Student: The target is a TfoX family protein from Enterobacteriaceae: MRLSKYSLDAALKEKSTRNTRERLKDLPNMSFHLEAILGEVGIKDVRALRILGAKMCWLRLRQQNSLVTEKILFMLEGAIIGIHEAALPVARRQELAEWADSLTPKQEFPAELE

The starting antibody Fv, numbered sequentially along each chain, is: VH: QVQLQESGPGLVKPSETLSLTCTVSGFLGPDDEFHWVRQAPGKGLEWLGVIYVHGYPYYNTPFTSRLTISVDTSKNQFSLKLSSVTAADTAVYYCARQYGSPLLHWGQGTLVTVSS VL: EIVLTQSPDFQSVTPKEKVTITCRASQSVKNYLHWYQQKPDQSPKLLIKHASTLESGIPSRFSGSGSGTDFTLTINSLEAEDAATYYCQQFRRIPKTFGQGTKLEIK

The predicted pose of the binder on its target:
């Protein structure tokens, strides 16, 4: 894993996943459908989710399924840090929303899928 | 603590490929975003593109056919290749790290001159 | 693409005067706008983020205001070290864009 060896953030996330064998379905905000679409892009366990981070996981989902919404981004971040997506720190939610908004022309986000 | 340094040839011939490397001192995280910005002599700043450490680039529209941004995490480097250059590509090239939303850490810049 | 137009392009100013620089966006960027300072032969330096939030370590004589399409950078009592070119930058949409710059010189 090229990134986890050279990044303080990735090293910290890798360390946090070493102590337990957690399943994706055990994380907050995780649904059967979200777990399934993560699996389709090779994100099959908590370790992969935490190492890649919410932004990169969301981009992989978007590349495969244009119906993936900004709400999914918040759900992924909440799952990684262990909270409901509605409880995200305001600054982090705003950063994620601003980032997603910057990447999305009006027509790249078809009708919301949940 | 985080420092960036651009490197590469200062002179490139027209129609050839401009190739630059940005070396990052410090850790690369999964959320790190690295940008290339250029500045023609006496002109303003022009955003070229961004890449994540996982290798997902986004390019400014005029450059989508000529620009490749890539990352080598084993060397803490990300690179820019711009093909088919002309005199209009003469500029100082900066790499920059985004922290939050602003471009917070900048390299010192490297001048690339396109001339025969 | 969102075009940012700064005004003025150039201004020669006396120390201790108040300086106002404007940035107008071709479409709303909300408050997704940053200001950078670039001194001669140096890399750009962040001054203000999200239109109005002063970056840590930046003197309080700098301030920013505005939202949507119209933004202002103000230097309330110009110092000689403030001679530089100033750029606004929007981050609402890819591609990210900069204003053309405003160069300040000291008389």
């Amino acid at each position: 894993m090229r990134l986890s060896k050279y990044s303080l953030d990735a090293a910290l996330k890798e360390k946090s996943t070493r102590n337990t064998r957690e399943r994706l379905k055990d994380l907050p905000n995780m649904s059967f459908h979200l777990e399934a679409i993560l699996g389709e892009v090779g994100i099959k366990d908590v370790r992969a989710l935490r190492i890649l981070g919410a932004k990169m996981c969301w981009l992989r989902l978007r590349q495969q399924n244009s119906l993936v919404t900004e709400k999914i981004l918040f759900m992924l971040e909440g799952a990684i840090i262990g909270i409901h997506e509605a409880a995200l720190p305001v600054a982090r939610r705003q950063e994620l929303a601003e980032w997603a908004d910057s990447l999305t022309p009006k027509q790249e986000f078809p009708a919301e899928l949940e | 603590q985080v420092q960036l340094q651009e490197s590469g040839p200062g002179l490139v011939k027209p129609s050839e490929t401009l190739s630059l490397t940005c070396t990052v001192s410090g850790f690369l995280g999964p959320d790190d975003e690295f940008h290339w910005v250029r500045q023609a002599p006496g002109k303003g700043l022009e955003w070229l593109g961004v890449i994540y450490v996982h290798g997902y680039p986004y390019y400014n529209t005029p450059f989508t056919s000529r620009l490749t941004i890539s990352v080598d995490t084993s060397k803490n480097q990300f690179s820019l290749k711009l093909s088919s250059v002309t005199a209009a590509d003469t500029a100082v090239y900066y790499c920059a790290r985004q922290y939050g939303s602003p471009l917070l850490h900048w390299g010192q810049g490297t001048l690339v001159t396109v001339s025969s | 693409e969102i075009v940012l137009t700064q005004s003025p392009d150039f201004q020669s100013v006396t120390p201790k005067e108040k300086v106002t620089i404007t940035c107008r966006a071709s479409q709303s960027v909300k408050n997704y706008l940053h200001w950078y300072q670039q001194k001669p032969d140096q890399s750009p330096k962040l001054l203000i983020k999200h239109a109005s939030t002063l970056e840590s370590g930046i003197p309080s004589r700098f301030s920013g205001s505005g939202s949507g399409t119209d933004f202002t950078l103000t230097i309330n009592s110009l110092e000689a070290e403030d001679a530089a070119t100033y750029y606004c930058q929007q981050f609402r949409r890819i591609p990210k864009t900069f204003g053309q710059g405003t160069k300040l010189e000291i008389k």

Tutor: Every structure and outcome here reflects how a prediction model sees the interface; none is a laboratory measurement.

Student: What happens with H:serine 101 to aspartate in the heavy chain, plus L:phenylalanine 91 to methionine in the light chain?

Tutor: The pair is predicted to be deleterious. These positions lie in CDR-H3 and CDR-L3, but neither the start nor the mutant is placed reliably on the target, so contacts offer no explanation. The start remains the template, meaning the best design so far.

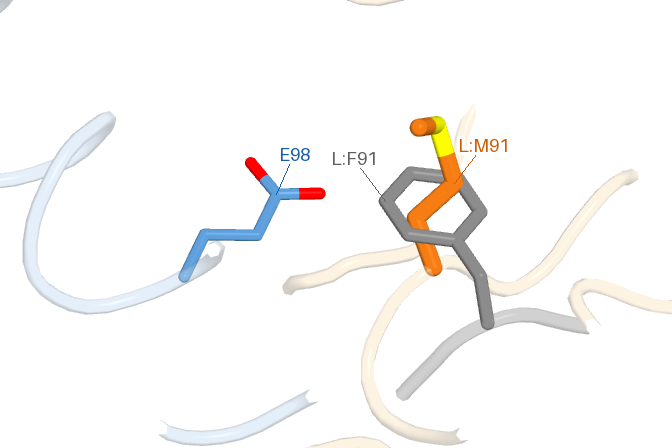
L:phenylalanine 91 to methionine near target Glu98, with the old side chain gray, the new one orange and the target blue. Here and below, any dashes link polar atoms that lie close in one sampled model; some don't hold up in repeat predictions, and the text doesn't count them.

Student: What about H:leucine 28 to arginine with L:arginine 92 to serine?

Tutor: The calculation disfavors it. CDR-H1 gains a positive charge and CDR-L3 loses one, while the docking stays too uncertain to say which matters.

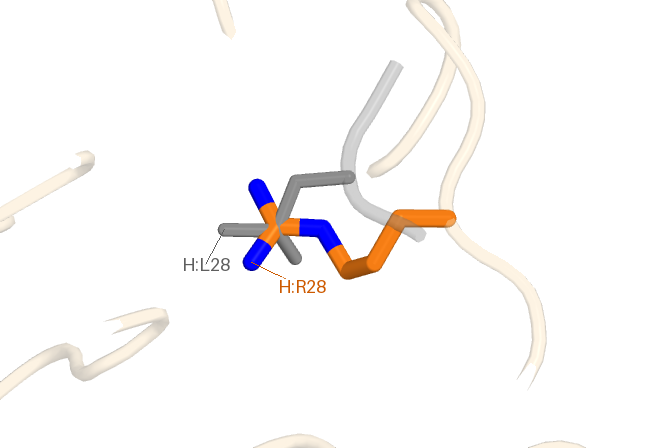
H:leucine 28 to arginine, with the old binder overlaid on the new pose and no target residue near enough to draw.

Student: And L:histidine 50 to alanine?

Tutor: That is also predicted to be deleterious. It removes a polar ring from CDR-L2, but without a trustworthy pose, no lost interaction can be identified.

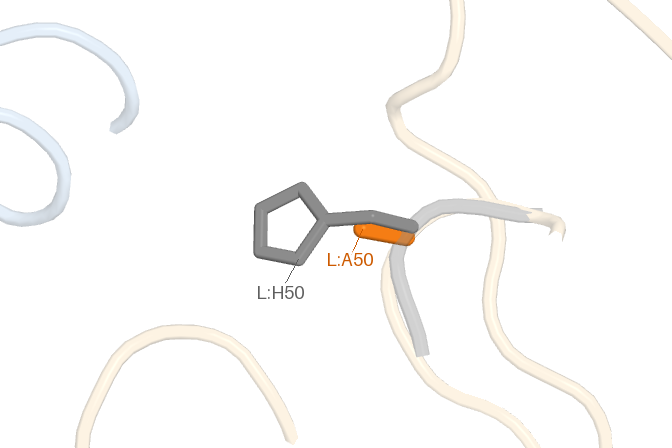
L:histidine 50 to alanine, with the old binder superposed on the new pose and no target residue within drawing range.

Student: How does H:tyrosine 52 to phenylalanine fare alongside H:tyrosine 56 to isoleucine?

Tutor: It is disfavored. Both CDR-H2 side chains lose their ability to hydrogen bond, though the placement is still unresolved and the cause unclear.

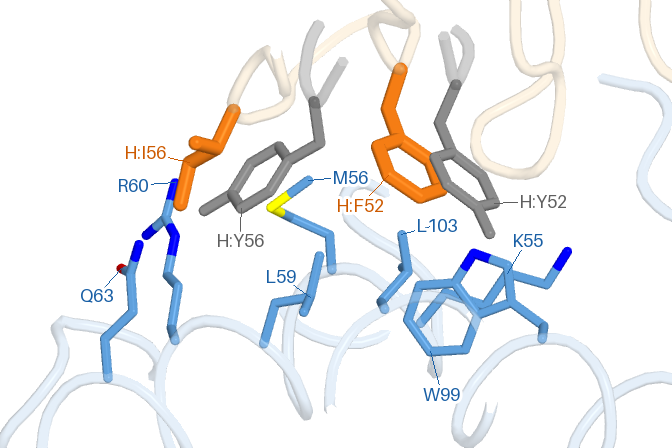
H:tyrosine 52 to phenylalanine and H:tyrosine 56 to isoleucine, near target Met56, Arg60 and Trp99.

Student: What does H:glycine 100 to arginine do?

Tutor: It is predicted to be strongly beneficial, and this mutant becomes the template. The antibody now has a defined pose, with H:Arg100 in CDR-H3 resting against Arg92 and Glu95 on a target helix. A long side chain plausibly supplies contact surface that glycine cannot. Lying near target Arg92 brings like charges together, a cost that the neighboring glutamate may soften.

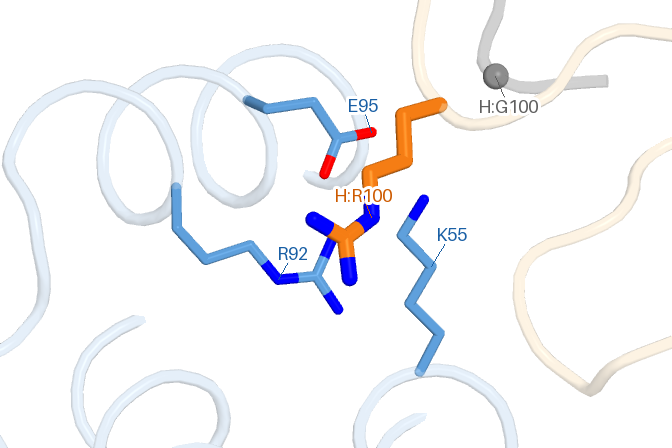
H:glycine 100 to arginine, with target Lys55, Arg92 and Glu95.

Student: On that template, what about L:arginine 93 to phenylalanine?

Tutor: The calculation disfavors the change. L:Arg93 in CDR-L3 forms a salt bridge with target Asp101 and hydrogen bonds to its backbone, whereas phenylalanine only grazes target Ser102. The pose moves: L:Tyr32 gains a hydrogen bond to target Asp101, but L:Arg92 loses its bridge there and H:His54 leaves target Met56. This acidic spot seems to suit a cation better than a nonpolar ring.

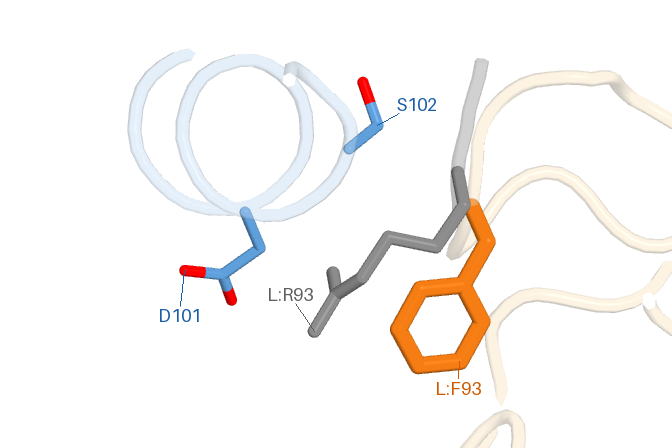
L:arginine 93 to phenylalanine, beside target Asp101 and Ser102.

Student: And H:tyrosine 52 to glycine?

Tutor: It is predicted to be deleterious. H:Tyr52 lies against target Met56 and hydrogen bonds to target Trp99. Glycine keeps no consistent contact, and the antibody repositions. Tyrosine probably suits this site by combining a broad ring with a polar tip.

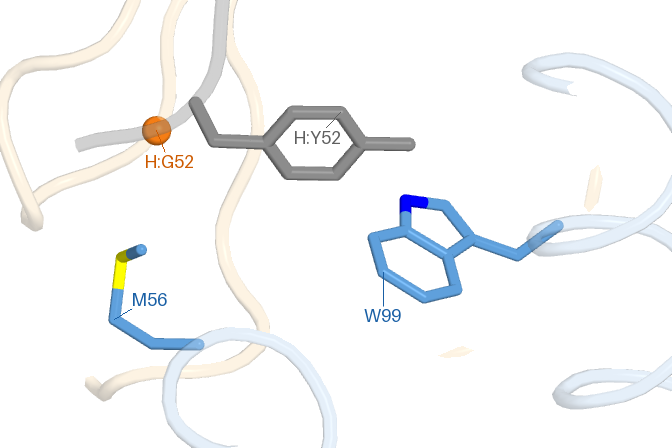
H:tyrosine 52 to glycine, with target Met56 and Trp99.

Student: What comes of L:arginine 93 to lysine?

Tutor: The prediction is neutral, so the template keeps arginine. Lysine preserves both the salt bridge and the backbone hydrogen bond with target Asp101, suggesting that either flexible cation serves. The pose adjusts and H:Arg100 gains a salt bridge to target Glu77, without a net advantage.

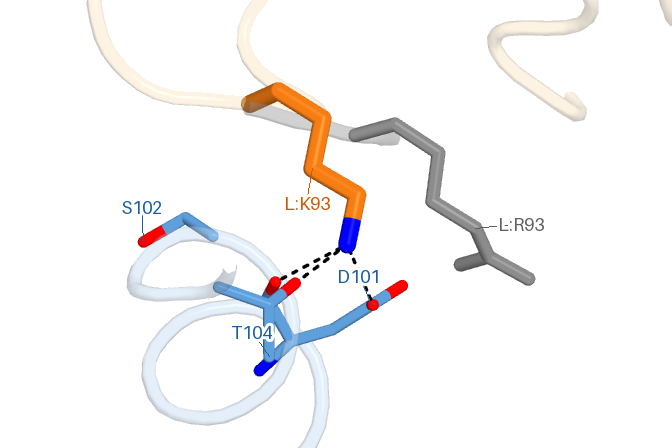
L:arginine 93 to lysine, near target Asp101, Ser102 and Thr104.

Student: Suppose H:tyrosine 52 to phenylalanine comes with H:arginine 100 to serine?

Tutor: That mutant is strongly disfavored and has no dependable pose. Phenylalanine lacks the hydroxyl for bonding to target Trp99, and serine is probably too short to replace arginine against target Arg92 and Glu95. Their shares of the damage cannot be separated.

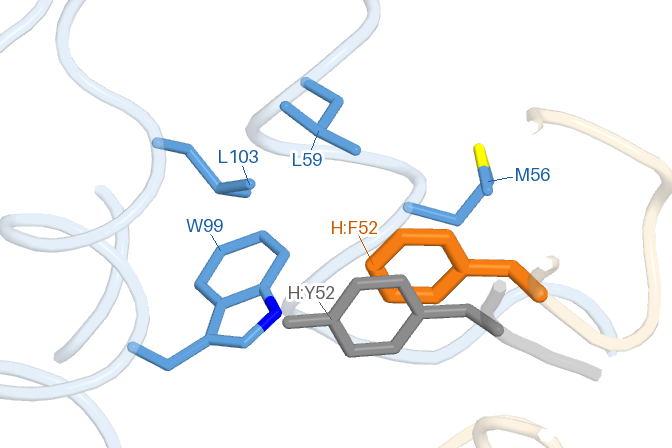
H:tyrosine 52 to phenylalanine, among target Met56, Leu59, Trp99 and Leu103.

Student: And H:tyrosine 56 to isoleucine with H:arginine 100 to serine?

Tutor: This is predicted to be strongly deleterious too. In the template, H:Tyr56 leans on target Met56; in the mutant, the whole placement becomes uncertain. Both serine mutants point toward the loss of H:Arg100, although each carries another change.

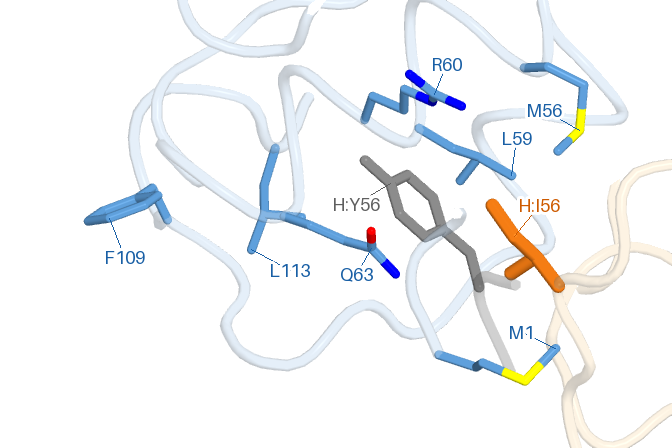
H:tyrosine 56 to isoleucine, with target residues including Met56, Leu59 and Arg60.

Student: What about H:glutamate 33 to alanine with H:tyrosine 56 to valine?

Tutor: The calculation strongly disfavors them. Alanine removes the CDR-H1 charge that pairs with target Lys55, and valine shrinks the side chain covering target Met56. Either loss could explain why no clear pose survives, even with H:Arg100 present.

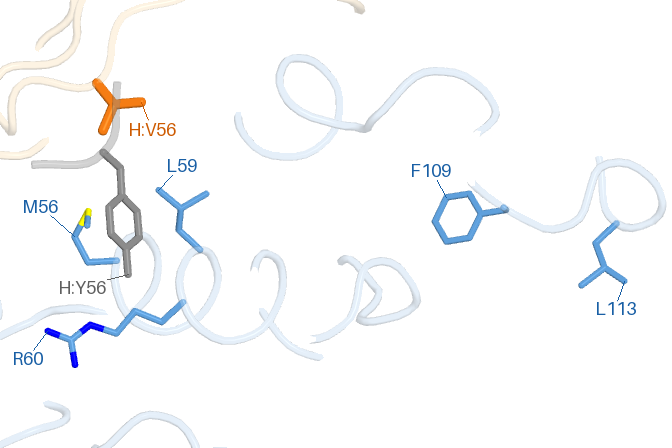
H:tyrosine 56 to valine, near target Met56, Leu59 and Arg60.

Student: How do L:arginine 92 to glutamine and L:arginine 93 to lysine fare together?

Tutor: They are predicted to be strongly deleterious. In the template, both arginines form salt bridges with target Asp101, and the L:Arg92 backbone bonds to that of target Ser102. The mutant cannot be placed reliably. Since the lysine alone is neutral, suspicion falls on the glutamine or the combination, perhaps because too little positive charge now faces the aspartate.

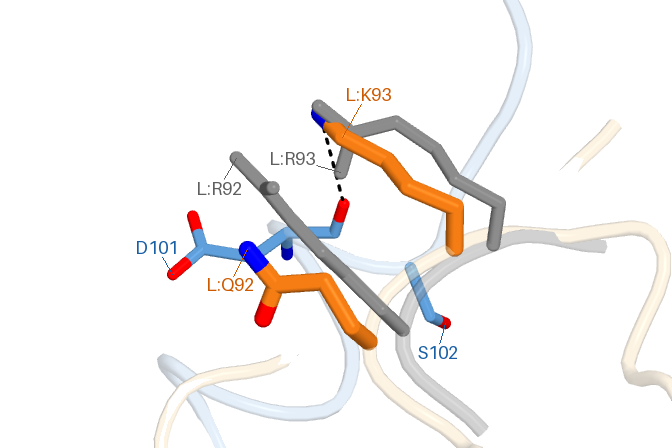
L:arginine 92 to glutamine and L:arginine 93 to lysine, beside target Asp101 and Ser102.

Student: What does H:proline 57 to alanine do?

Tutor: It is favored and joins the template. The CDR-H2 proline only brushes target Pro110, and alanine has no persistent contact. The pose shifts, and H:Tyr52 loses its packing against target Trp99. These contacts do not explain the gain; freeing the loop from proline's backbone constraint is one possibility.

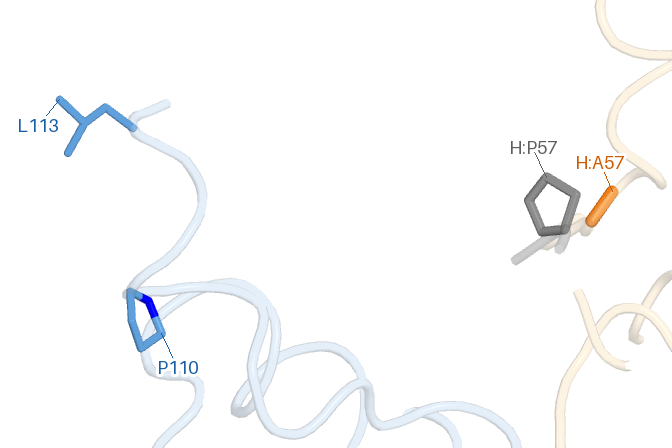
H:proline 57 to alanine, with target Pro110 and Leu113.

Student: From there, what about H:tyrosine 56 to isoleucine with H:arginine 100 to glycine?

Tutor: The pair is strongly disfavored. Isoleucine still meets target Met56 but cannot make the tyrosine's hydrogen bond to target Arg60. Glycine gives up the packing against target Arg92 and scarcely reaches target Glu95. Both losses may contribute, and although H:Tyr52 settles back against target Trp99 in the altered pose, that does not compensate.

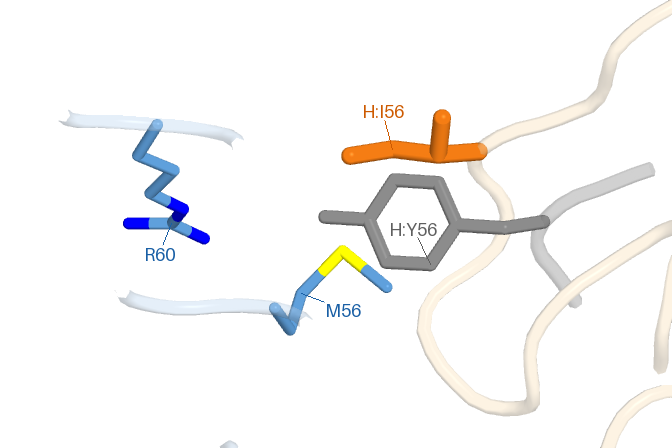
H:tyrosine 56 to isoleucine, beside target Met56 and Arg60.

Student: And H:tyrosine 58 to phenylalanine with L:tyrosine 32 to arginine?

Tutor: This is predicted to be beneficial, and both changes enter the template. In CDR-H2, H:Phe58 keeps the contact with target Leu103 and adds target Met1 and Leu3, nonpolar neighbors suited to a ring without a hydroxyl. In CDR-L1, L:Arg32 retains the packing against target Glu98 and adds a salt bridge to target Asp101. Either change, or both, could account for the gain.

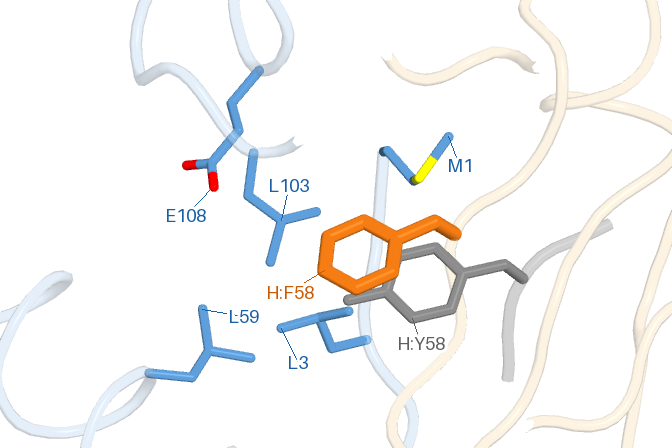
H:tyrosine 58 to phenylalanine, with target residues including Met1, Leu3 and Leu103.

Student: What happens with L:arginine 92 to alanine?

Tutor: It comes out neutral, leaving the template unchanged. Alanine only skims target Asp101 and Ser102, so the salt bridge disappears, and L:Arg93 also loses its bonds to that aspartate. The contrast with the earlier glutamine mutant may arise because L:Arg32 now supplies a positive partner there.

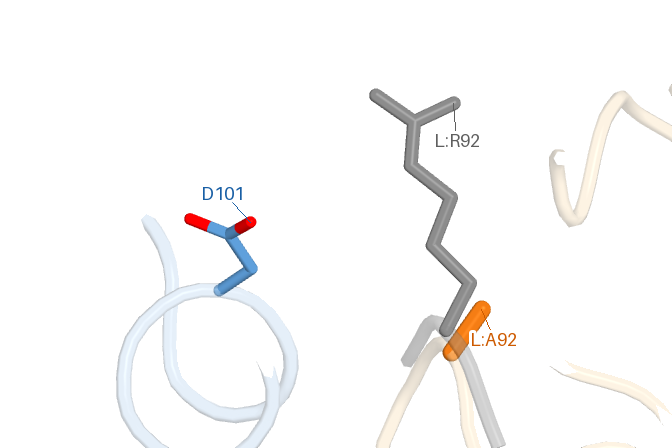
L:arginine 92 to alanine, next to target Asp101.

Student: How about H:proline 30 to leucine?

Tutor: This is predicted to be neutral, so proline stays. In CDR-H1 it sits against target Gly53, while leucine makes glancing contact from target Arg50 through Gly53. H:Asp31 gains packing against target Lys55 and escapes the like charge of target Glu77, but H:His54 loses a hydrogen bond to the backbone of target Ile51. These effects may cancel.

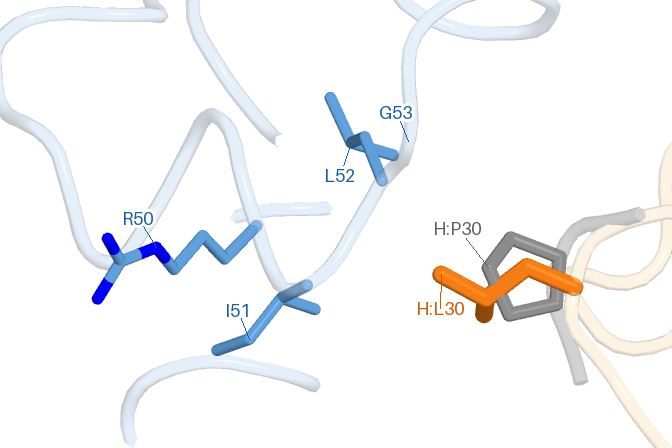
H:proline 30 to leucine, along target Arg50, Ile51, Leu52 and Gly53.

Student: And L:arginine 32 to histidine with L:phenylalanine 91 to methionine?

Tutor: The calculation strongly disfavors this mutant. Histidine stays against target Glu98 but loses the salt bridge to target Asp101. L:Phe91 lightly touches target Glu98 and Ser102, and methionine grazes only the serine. Elsewhere, H:Tyr52 and H:Arg100 gain packing, while H:His54 loses its bond to the backbone of target Leu52. The missing bridge is a plausible cause, but neither change is tested alone.

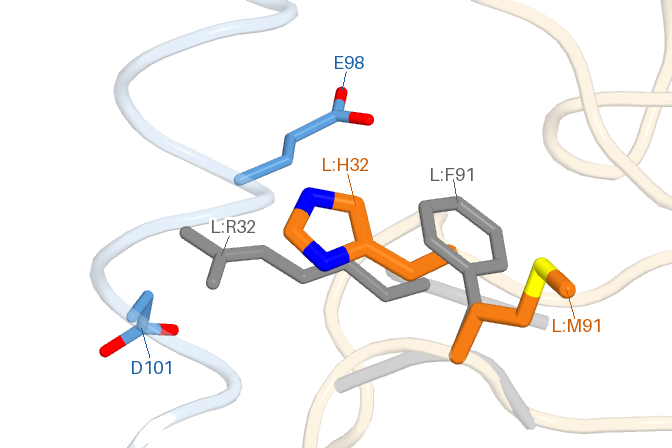
L:arginine 32 to histidine and L:phenylalanine 91 to methionine, near target Glu98 and Asp101.

Student: Which design is best overall?

Tutor: It combines H:glycine 100 to arginine, H:proline 57 to alanine, H:tyrosine 58 to phenylalanine and L:tyrosine 32 to arginine. It is strongly favored over the start and has a confidently predicted interface. Its sequence is: VH: QVQLQESGPGLVKPSETLSLTCTVSGFLGPDDEFHWVRQAPGKGLEWLGVIYVHGYAFYNTPFTSRLTISVDTSKNQFSLKLSSVTAADTAVYYCARQYRSPLLHWGQGTLVTVSS VL: EIVLTQSPDFQSVTPKEKVTITCRASQSVKNRLHWYQQKPDQSPKLLIKHASTLESGIPSRFSGSGSGTDFTLTINSLEAEDAATYYCQQFRRIPKTFGQGTKLEIK

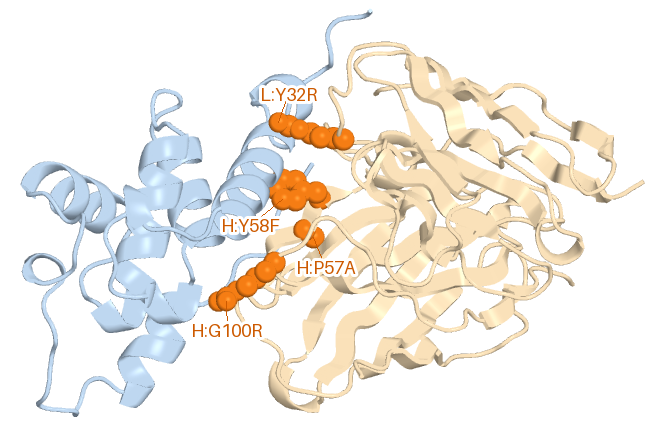
The final complex, with the target pale blue, the binder pale orange and side chains that differ from the start as orange spheres.

Student: So what does this target want from a binder?

Tutor: The predictions most clearly favor H:Arg100, a long side chain reaching target Arg92. They also favor positive charge around target Asp101, supplied by L:Arg32, L:Arg92 and L:Arg93. Lysine can replace L:Arg93, and L:Arg92 appears dispensable in the final template.

In CDR-H2, they favor aromatic rings: H:Tyr52 and H:Tyr56 cover target Met56 while hydrogen bonding to target Trp99 and Arg60, respectively, and H:Phe58 meets the nonpolar patch around target Leu103. H:Ala57 is preferred to proline. In CDR-H1, acidic H:Glu33 complements target Lys55. The support for H:Glu33, H:Tyr56, H:Phe58 and L:Arg32 comes only from paired changes.

The calculations argue against removing the H:Tyr52 ring, putting a nonpolar ring in place of L:Arg93, or trimming L:His50, which hydrogen bonds to target Glu98 in the final design. Combinations that shorten H:Arg100 or replace H:Tyr56 with a smaller aliphatic residue are consistently disfavored.